Q: The target is the conjugative transfer signal peptidase TraF from Nitrosomonas, possibly one domain of it: MGFYKIVDEPVGKGAYVSFCPPQDEVFDMAMARHYISTGNCPGGYGMLLKRVFAQAGDTVSIGGAGIKVNGELLPNSVQLKTDIDGSELPQYRLGEKMLGDSEYLLMSDVNPNSFDARYFGLIVSLQIQHVVEPVFTWGY

The starting design is a 64-residue minibinder: QKKEKEEKEIEELLSELPKLVAKSSSLKDLFDSIRKFFSSKGFEITLFSDSDGNIFFEVKPLNQ

Where do they meet?

A: Every structure and binding effect described here is computed, not measured. The binder's second strand pairs with the target's N-terminal strand, with binder I55 and F57 making backbone hydrogen bonds to target G2, Y4 and I6. On one face, binder L17, V21, I34, I55 and F57 gather around target F3. On the other, binder F56 lies against target S18, M47 and L49. Nearby, binder D50 and S51 hydrogen-bond to the backbone of target L49 and Y35, respectively. This design is our first baseline.

Q: What does S15L+I55L+F56Y do?

A: Predicted binding is greatly reduced. Binder position 15 has no steady contact either way, and L55 keeps the strand pairing. Y56 leaves target M47 and picks up Y4, I6 and V132, while binder F48 also loses M47 and S51 moves its hydrogen bond from target Y35 to S37. The added hydroxyl may suit this largely nonpolar patch poorly, or leucine may support the strand less well than isoleucine.

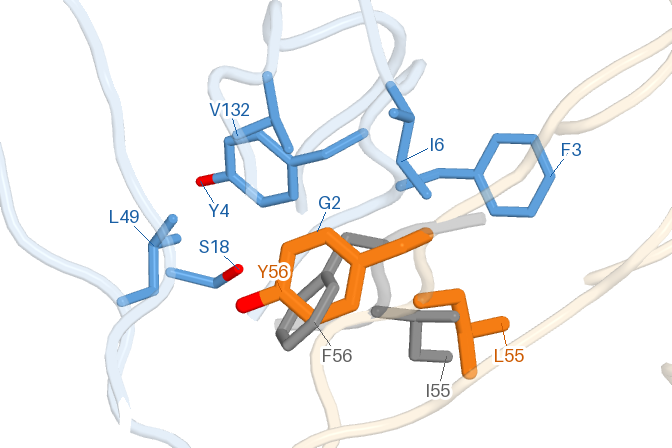
F56Y and I55L near target F3, Y4, I6 and L49, with old side chains gray, new ones orange and target residues blue. Throughout, dashed lines are the polar contacts of just the one model drawn; a bond that most other predictions lack is treated as absent in the text.

Q: And F56L alone?

A: This edit is predicted to improve binding, and it enters the baseline. The leucine keeps target L49 and exchanges S18 and M47 for I6 and V132, although binder F48 loses its contact with M47. A smaller aliphatic side chain seems to fit better among these branched hydrophobic residues than the ring does.

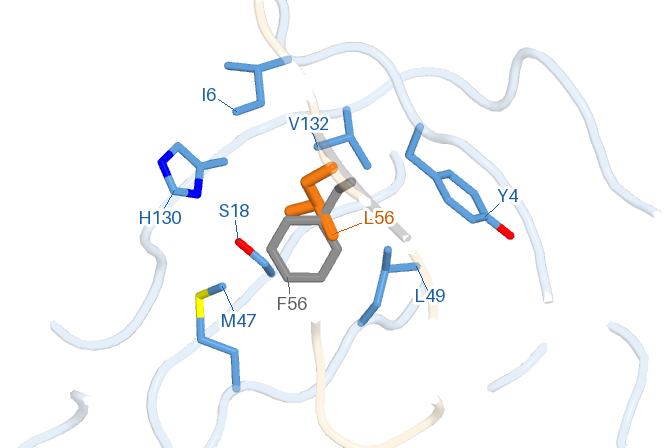
F56L among target I6, S18, M47, L49 and V132.

Q: What about D50S, in the first strand?

A: Predicted binding is essentially unchanged, so D50 stays. In the baseline the aspartate rests against target M47, whereas serine only grazes M47 and L49. Neither the negative charge nor that packing appears essential.

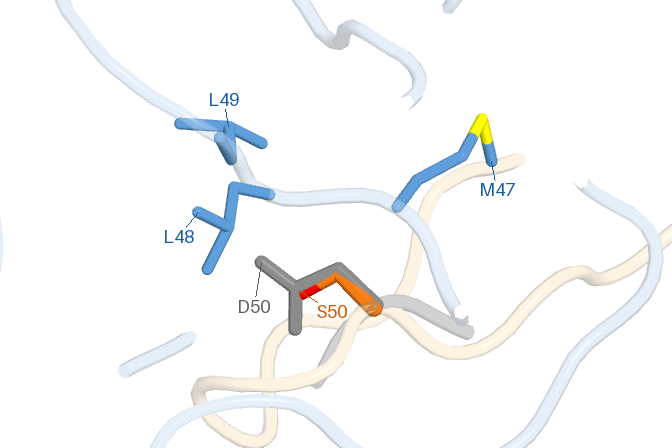
D50S beside target M47, L48 and L49.

Q: How does L17Y+I55L+F57I fare?

A: This mutant is much less likely to bind, by the model. All three original residues touch target F3, and binder F57 also lies against target Y4, K5 and V135. The mutant cannot be placed reliably, so its contacts are unknown. Reshaping the hydrophobic cluster from three sides may spoil its fit around F3.

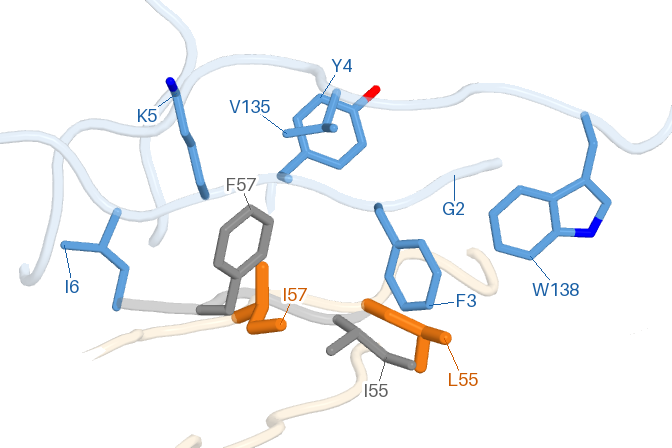
F57I and I55L with target F3, Y4, K5, I6 and V135.

Q: What happens with K5R+S51T+N54S?

A: Computed binding goes down sharply. In the baseline, binder loop residue S51 nestles against target I36 and S37 and hydrogen-bonds to both S37 and M47. Threonine keeps I36 and the bond to the S37 backbone but loses the rest, perhaps because its methyl group crowds the loop. Binder S54 still touches target Y4 but lacks asparagine's bond to the G2 backbone, and binder L56 loses target L49. Binder position 5 has no steady contact before or after.

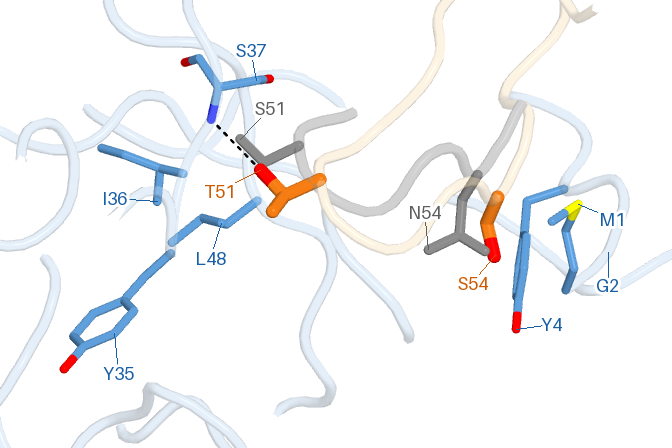
S51T and N54S near target G2, Y4, I36 and S37.

Q: And V21R+N54Y+I55L?

A: It is expected to be a far weaker binder, and no dependable pose emerges. Binder V21 ordinarily sits against target F3 and W138, an aromatic patch that may not welcome a long, charged arginine. Tyrosine also replaces the asparagine that bonds to target G2. Either could matter, as could I55L.

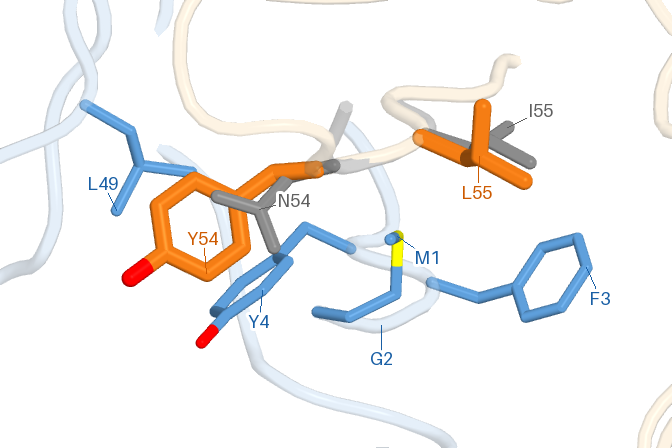
I55L and N54Y with target G2, F3, Y4 and L49.

Q: What does the model make of P18Y+S51Q+N54V?

A: These edits are predicted to impair binding severely, leaving the mutant's position uncertain. Binder P18 has no steady contact in the baseline, but S51 and N54 both hydrogen-bond to the target backbone. Glutamine may be too long for the serine's place, and valine's side chain cannot form a hydrogen bond.

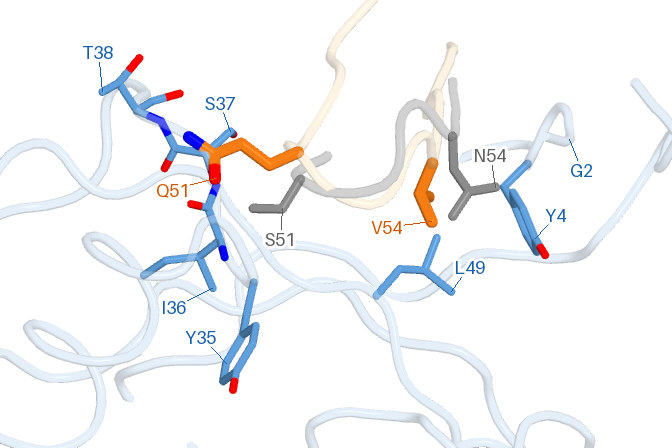
S51Q and N54V, with the mutant laid onto the earlier design's pose, near target G2, Y4, I36 and S37.

Q: How about N54T+I55W+L56H?

A: Predicted binding drops a long way. These consecutive second-strand positions normally meet target G2, F3, Y4, I6, L49 and V132, and no trustworthy pose shows what replaces those contacts. Tryptophan could crowd F3, while histidine brings a polar ring to an aliphatic patch, but the effects cannot be separated.

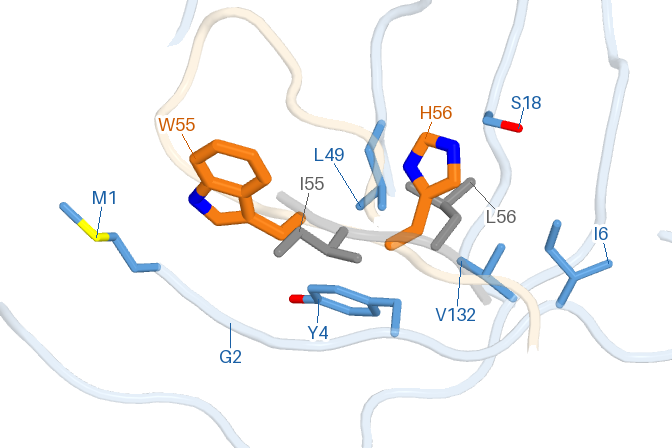
L56H and I55W with target G2, Y4, I6, L49 and V132.

Q: And L14Y+N54W+I55M?

A: By the model, binding is much less likely, and the new contacts cannot be assigned. Binder L14 only brushes target F136 in the baseline, so suspicion falls more on the strand. Tryptophan replaces the small amide that bonds to target G2, and methionine lacks the beta branching that makes isoleucine a good strand former.

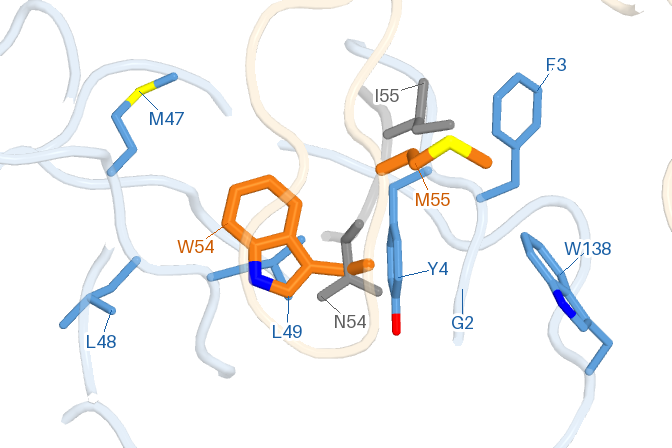
N54W and I55M with target G2, F3, Y4, L49 and W138.

Q: What comes of Q1S+E44K+E58Q?

A: Computed binding goes up, and all three edits join the baseline. Binder positions 1 and 44 have no steady target contact in either form, and Q58 lies against target I6 just as the glutamate does. The contacts do not explain the gain. Removing two acidic side chains and adding a basic one might help electrostatically.

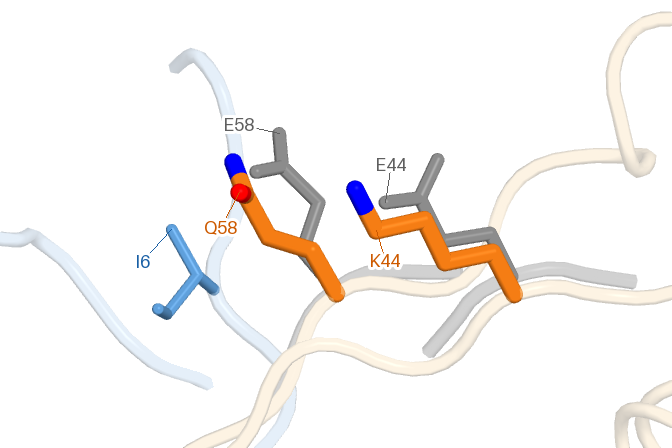
E58Q and E44K, with target I6.

Q: What about L14Y+S49I+D50M?

A: Predicted binding stays about level, and the baseline is kept. Binder Y14 settles against target V135, while I49 loses the serine's faint touch on target M47. M50 packs against target M47 and L49 but gives up a hydrogen bond to the L49 backbone. Binder F48, N54 and L56 gain packing, and S51 loses some. These changes may offset one another, so added contact need not mean a better design.

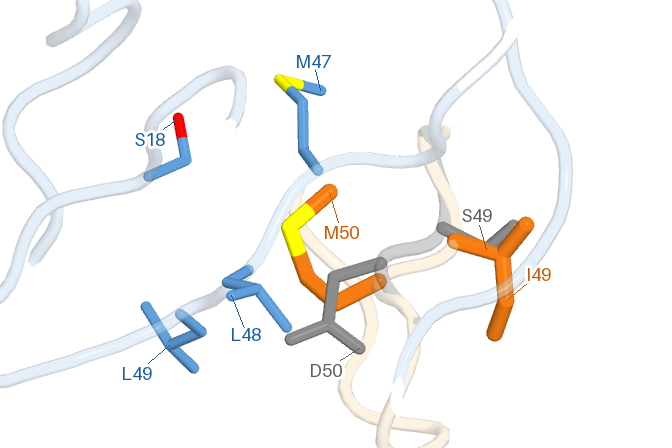
D50M and S49I near target S18, M47, L48 and L49.

Q: How does L20F+L27E+F48S compare?

A: This mutant is expected to be a stronger binder and becomes the baseline. Binder helix positions 20 and 27 make no steady target contact before or after. In the first strand, S48 gives up the ring's packing against target I6 and just grazes M47, while binder N54 gains target L49. That offers little explanation. An effect on the binder's own fold is possible, and no single edit can take the credit.

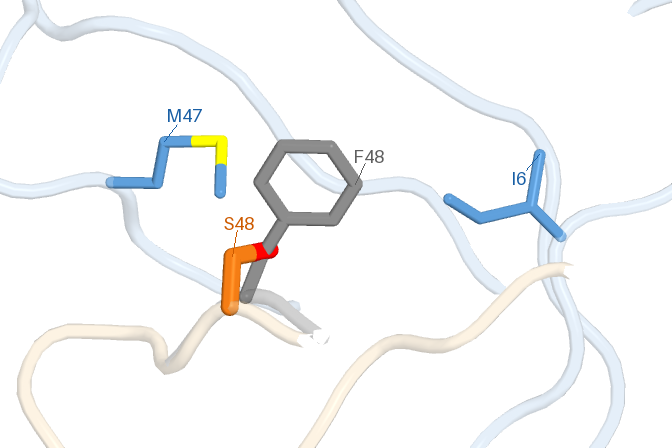
F48S beside target I6 and M47.

Q: What does L56F do in this setting?

A: It is predicted to impair binding greatly. The ring keeps target I6 and adds Y4, S18 and L49, but loses V132. Meanwhile binder D50 loses its packing against target M47, and S51 loses its hydrogen bonds to that residue. The larger side chain appears to displace the neighboring loop. Single edits in both directions now favor leucine over phenylalanine here.

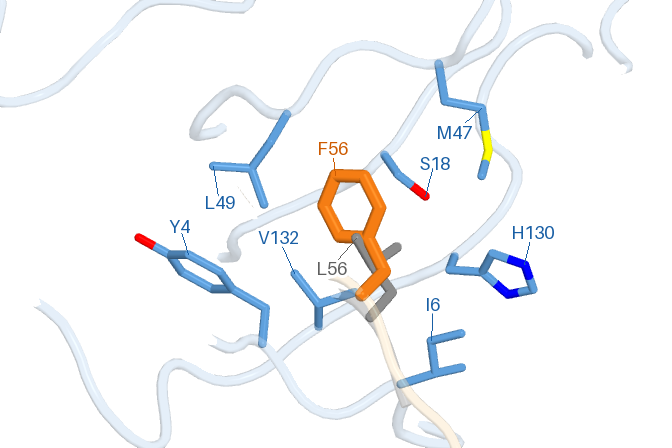
L56F among target Y4, I6, S18, M47, L49 and V132.

Q: And E6R+A22K+S25K?

A: Computed binding hardly moves, so these edits are left behind. The three binder positions, in the first helix and the following loop, have no steady target contact with either set of side chains, though binder D50 gains target L48. Extra positive charge does not seem to be a general benefit.

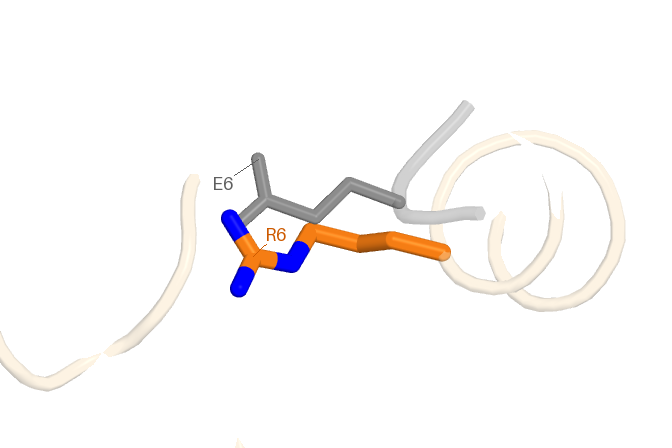
E6R on the binder, with no target residue close enough to be drawn.

Q: What is the effect of E9Q+S15K+S48F?

A: Predicted binding is about the same, and the baseline stands. Binder position 9 stays out of steady contact, and K15 loses the serine's light touch on target F136. F48 regains target I6, and binder L56 regains target L49. In this combination, the restored packing brings no evident advantage.

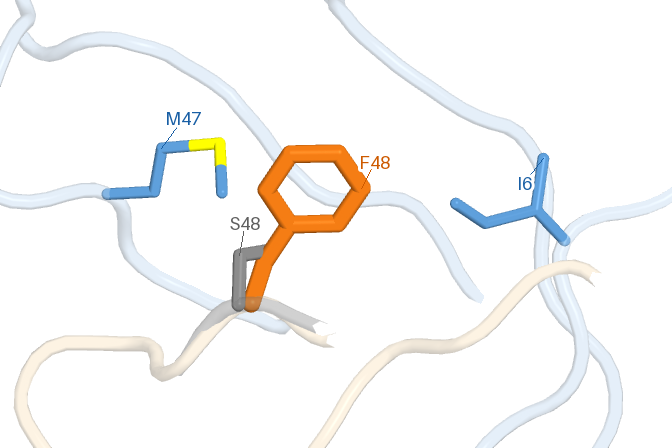
S48F near target I6 and M47.

Q: How about L17H+S48D+D50F?

A: A much weaker binder is expected, with no reliable placement on the target. Histidine puts a polar group where binder L17 meets target F3. Aspartate adds a charge near target M47, and F50 replaces a residue that touches M47 and bonds to the L49 backbone. Since binder position 50 accepts serine and methionine, L17H is a plausible cause, though the new charge or the bulky ring could also be responsible.

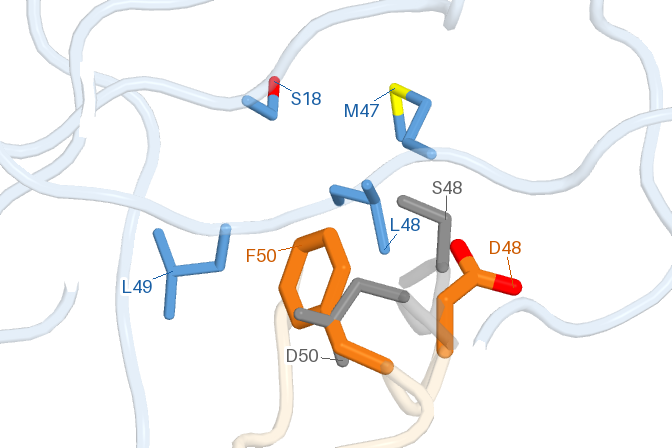
D50F and S48D with target S18, M47, L48 and L49.

Q: And K5R+S25K+S48F?

A: There is no appreciable change in predicted binding, so the baseline holds. Binder R5 and K25, like the residues they replace, have no steady contact, and F48 again reaches target I6. Restoring this ring is neutral in two combinations, which suggests that F48S alone does not account for the gain from L20F+L27E+F48S. The tolerance of K5R here likewise points to the other two edits in K5R+S51T+N54S.

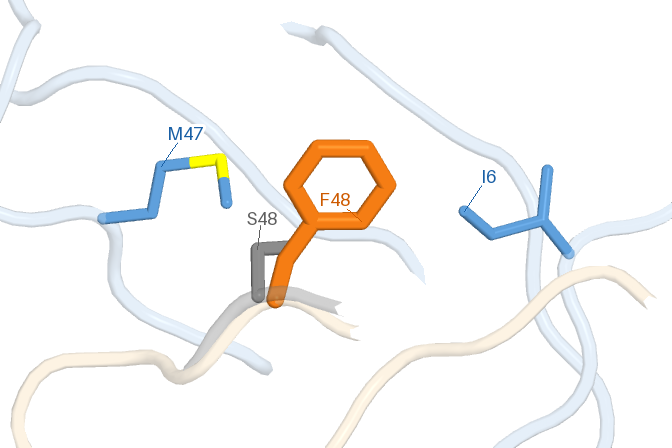
S48F alongside target I6 and M47.

Q: Which design is best overall?

A: It carries Q1S+L20F+L27E+E44K+F48S+F56L+E58Q. Its predicted binding is greatly improved over the start, and its interface is modelled with confidence. Its sequence is: SKKEKEEKEIEELLSELPKFVAKSSSEKDLFDSIRKFFSSKGFKITLSSDSDGNILFQVKPLNQ

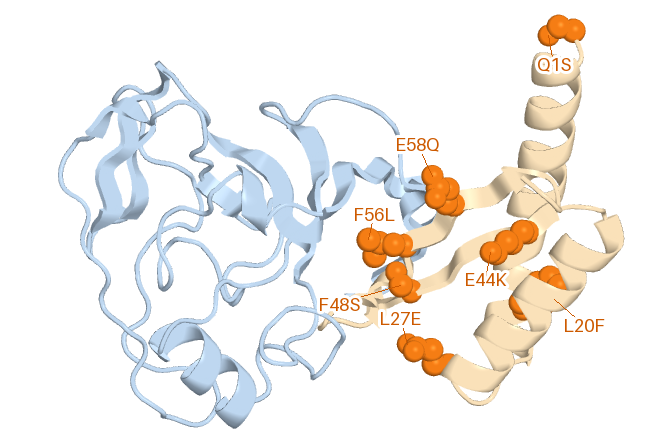
The whole final complex, with the target pale blue, the binder pale orange and side chains that differ from the start as orange spheres.

Q: What does this target want from a binder?

A: The predictions favor a strand that pairs with target G2, Y4 and I6 through binder I55 and F57, with those side chains joining L17, V21 and I34 in a hydrophobic cluster around target F3. The clearest preference is at binder position 56, where leucine meets target I6 and V132 and does better than phenylalanine.

They also favor small polar residues that reach the target backbone: binder S51 for target S37 and M47, and binder N54 for target G2. Every mutant that alters binder position 51, 54 or 55 fares much worse, although each carries several edits. Binder positions 48 and 50 look more forgiving, accepting serine or phenylalanine at 48 and aspartate, serine or methionine at 50.

By the model, the things to avoid are rings at binder position 56, extra bulk at 51 and 54, and polar or charged side chains in the cluster around target F3.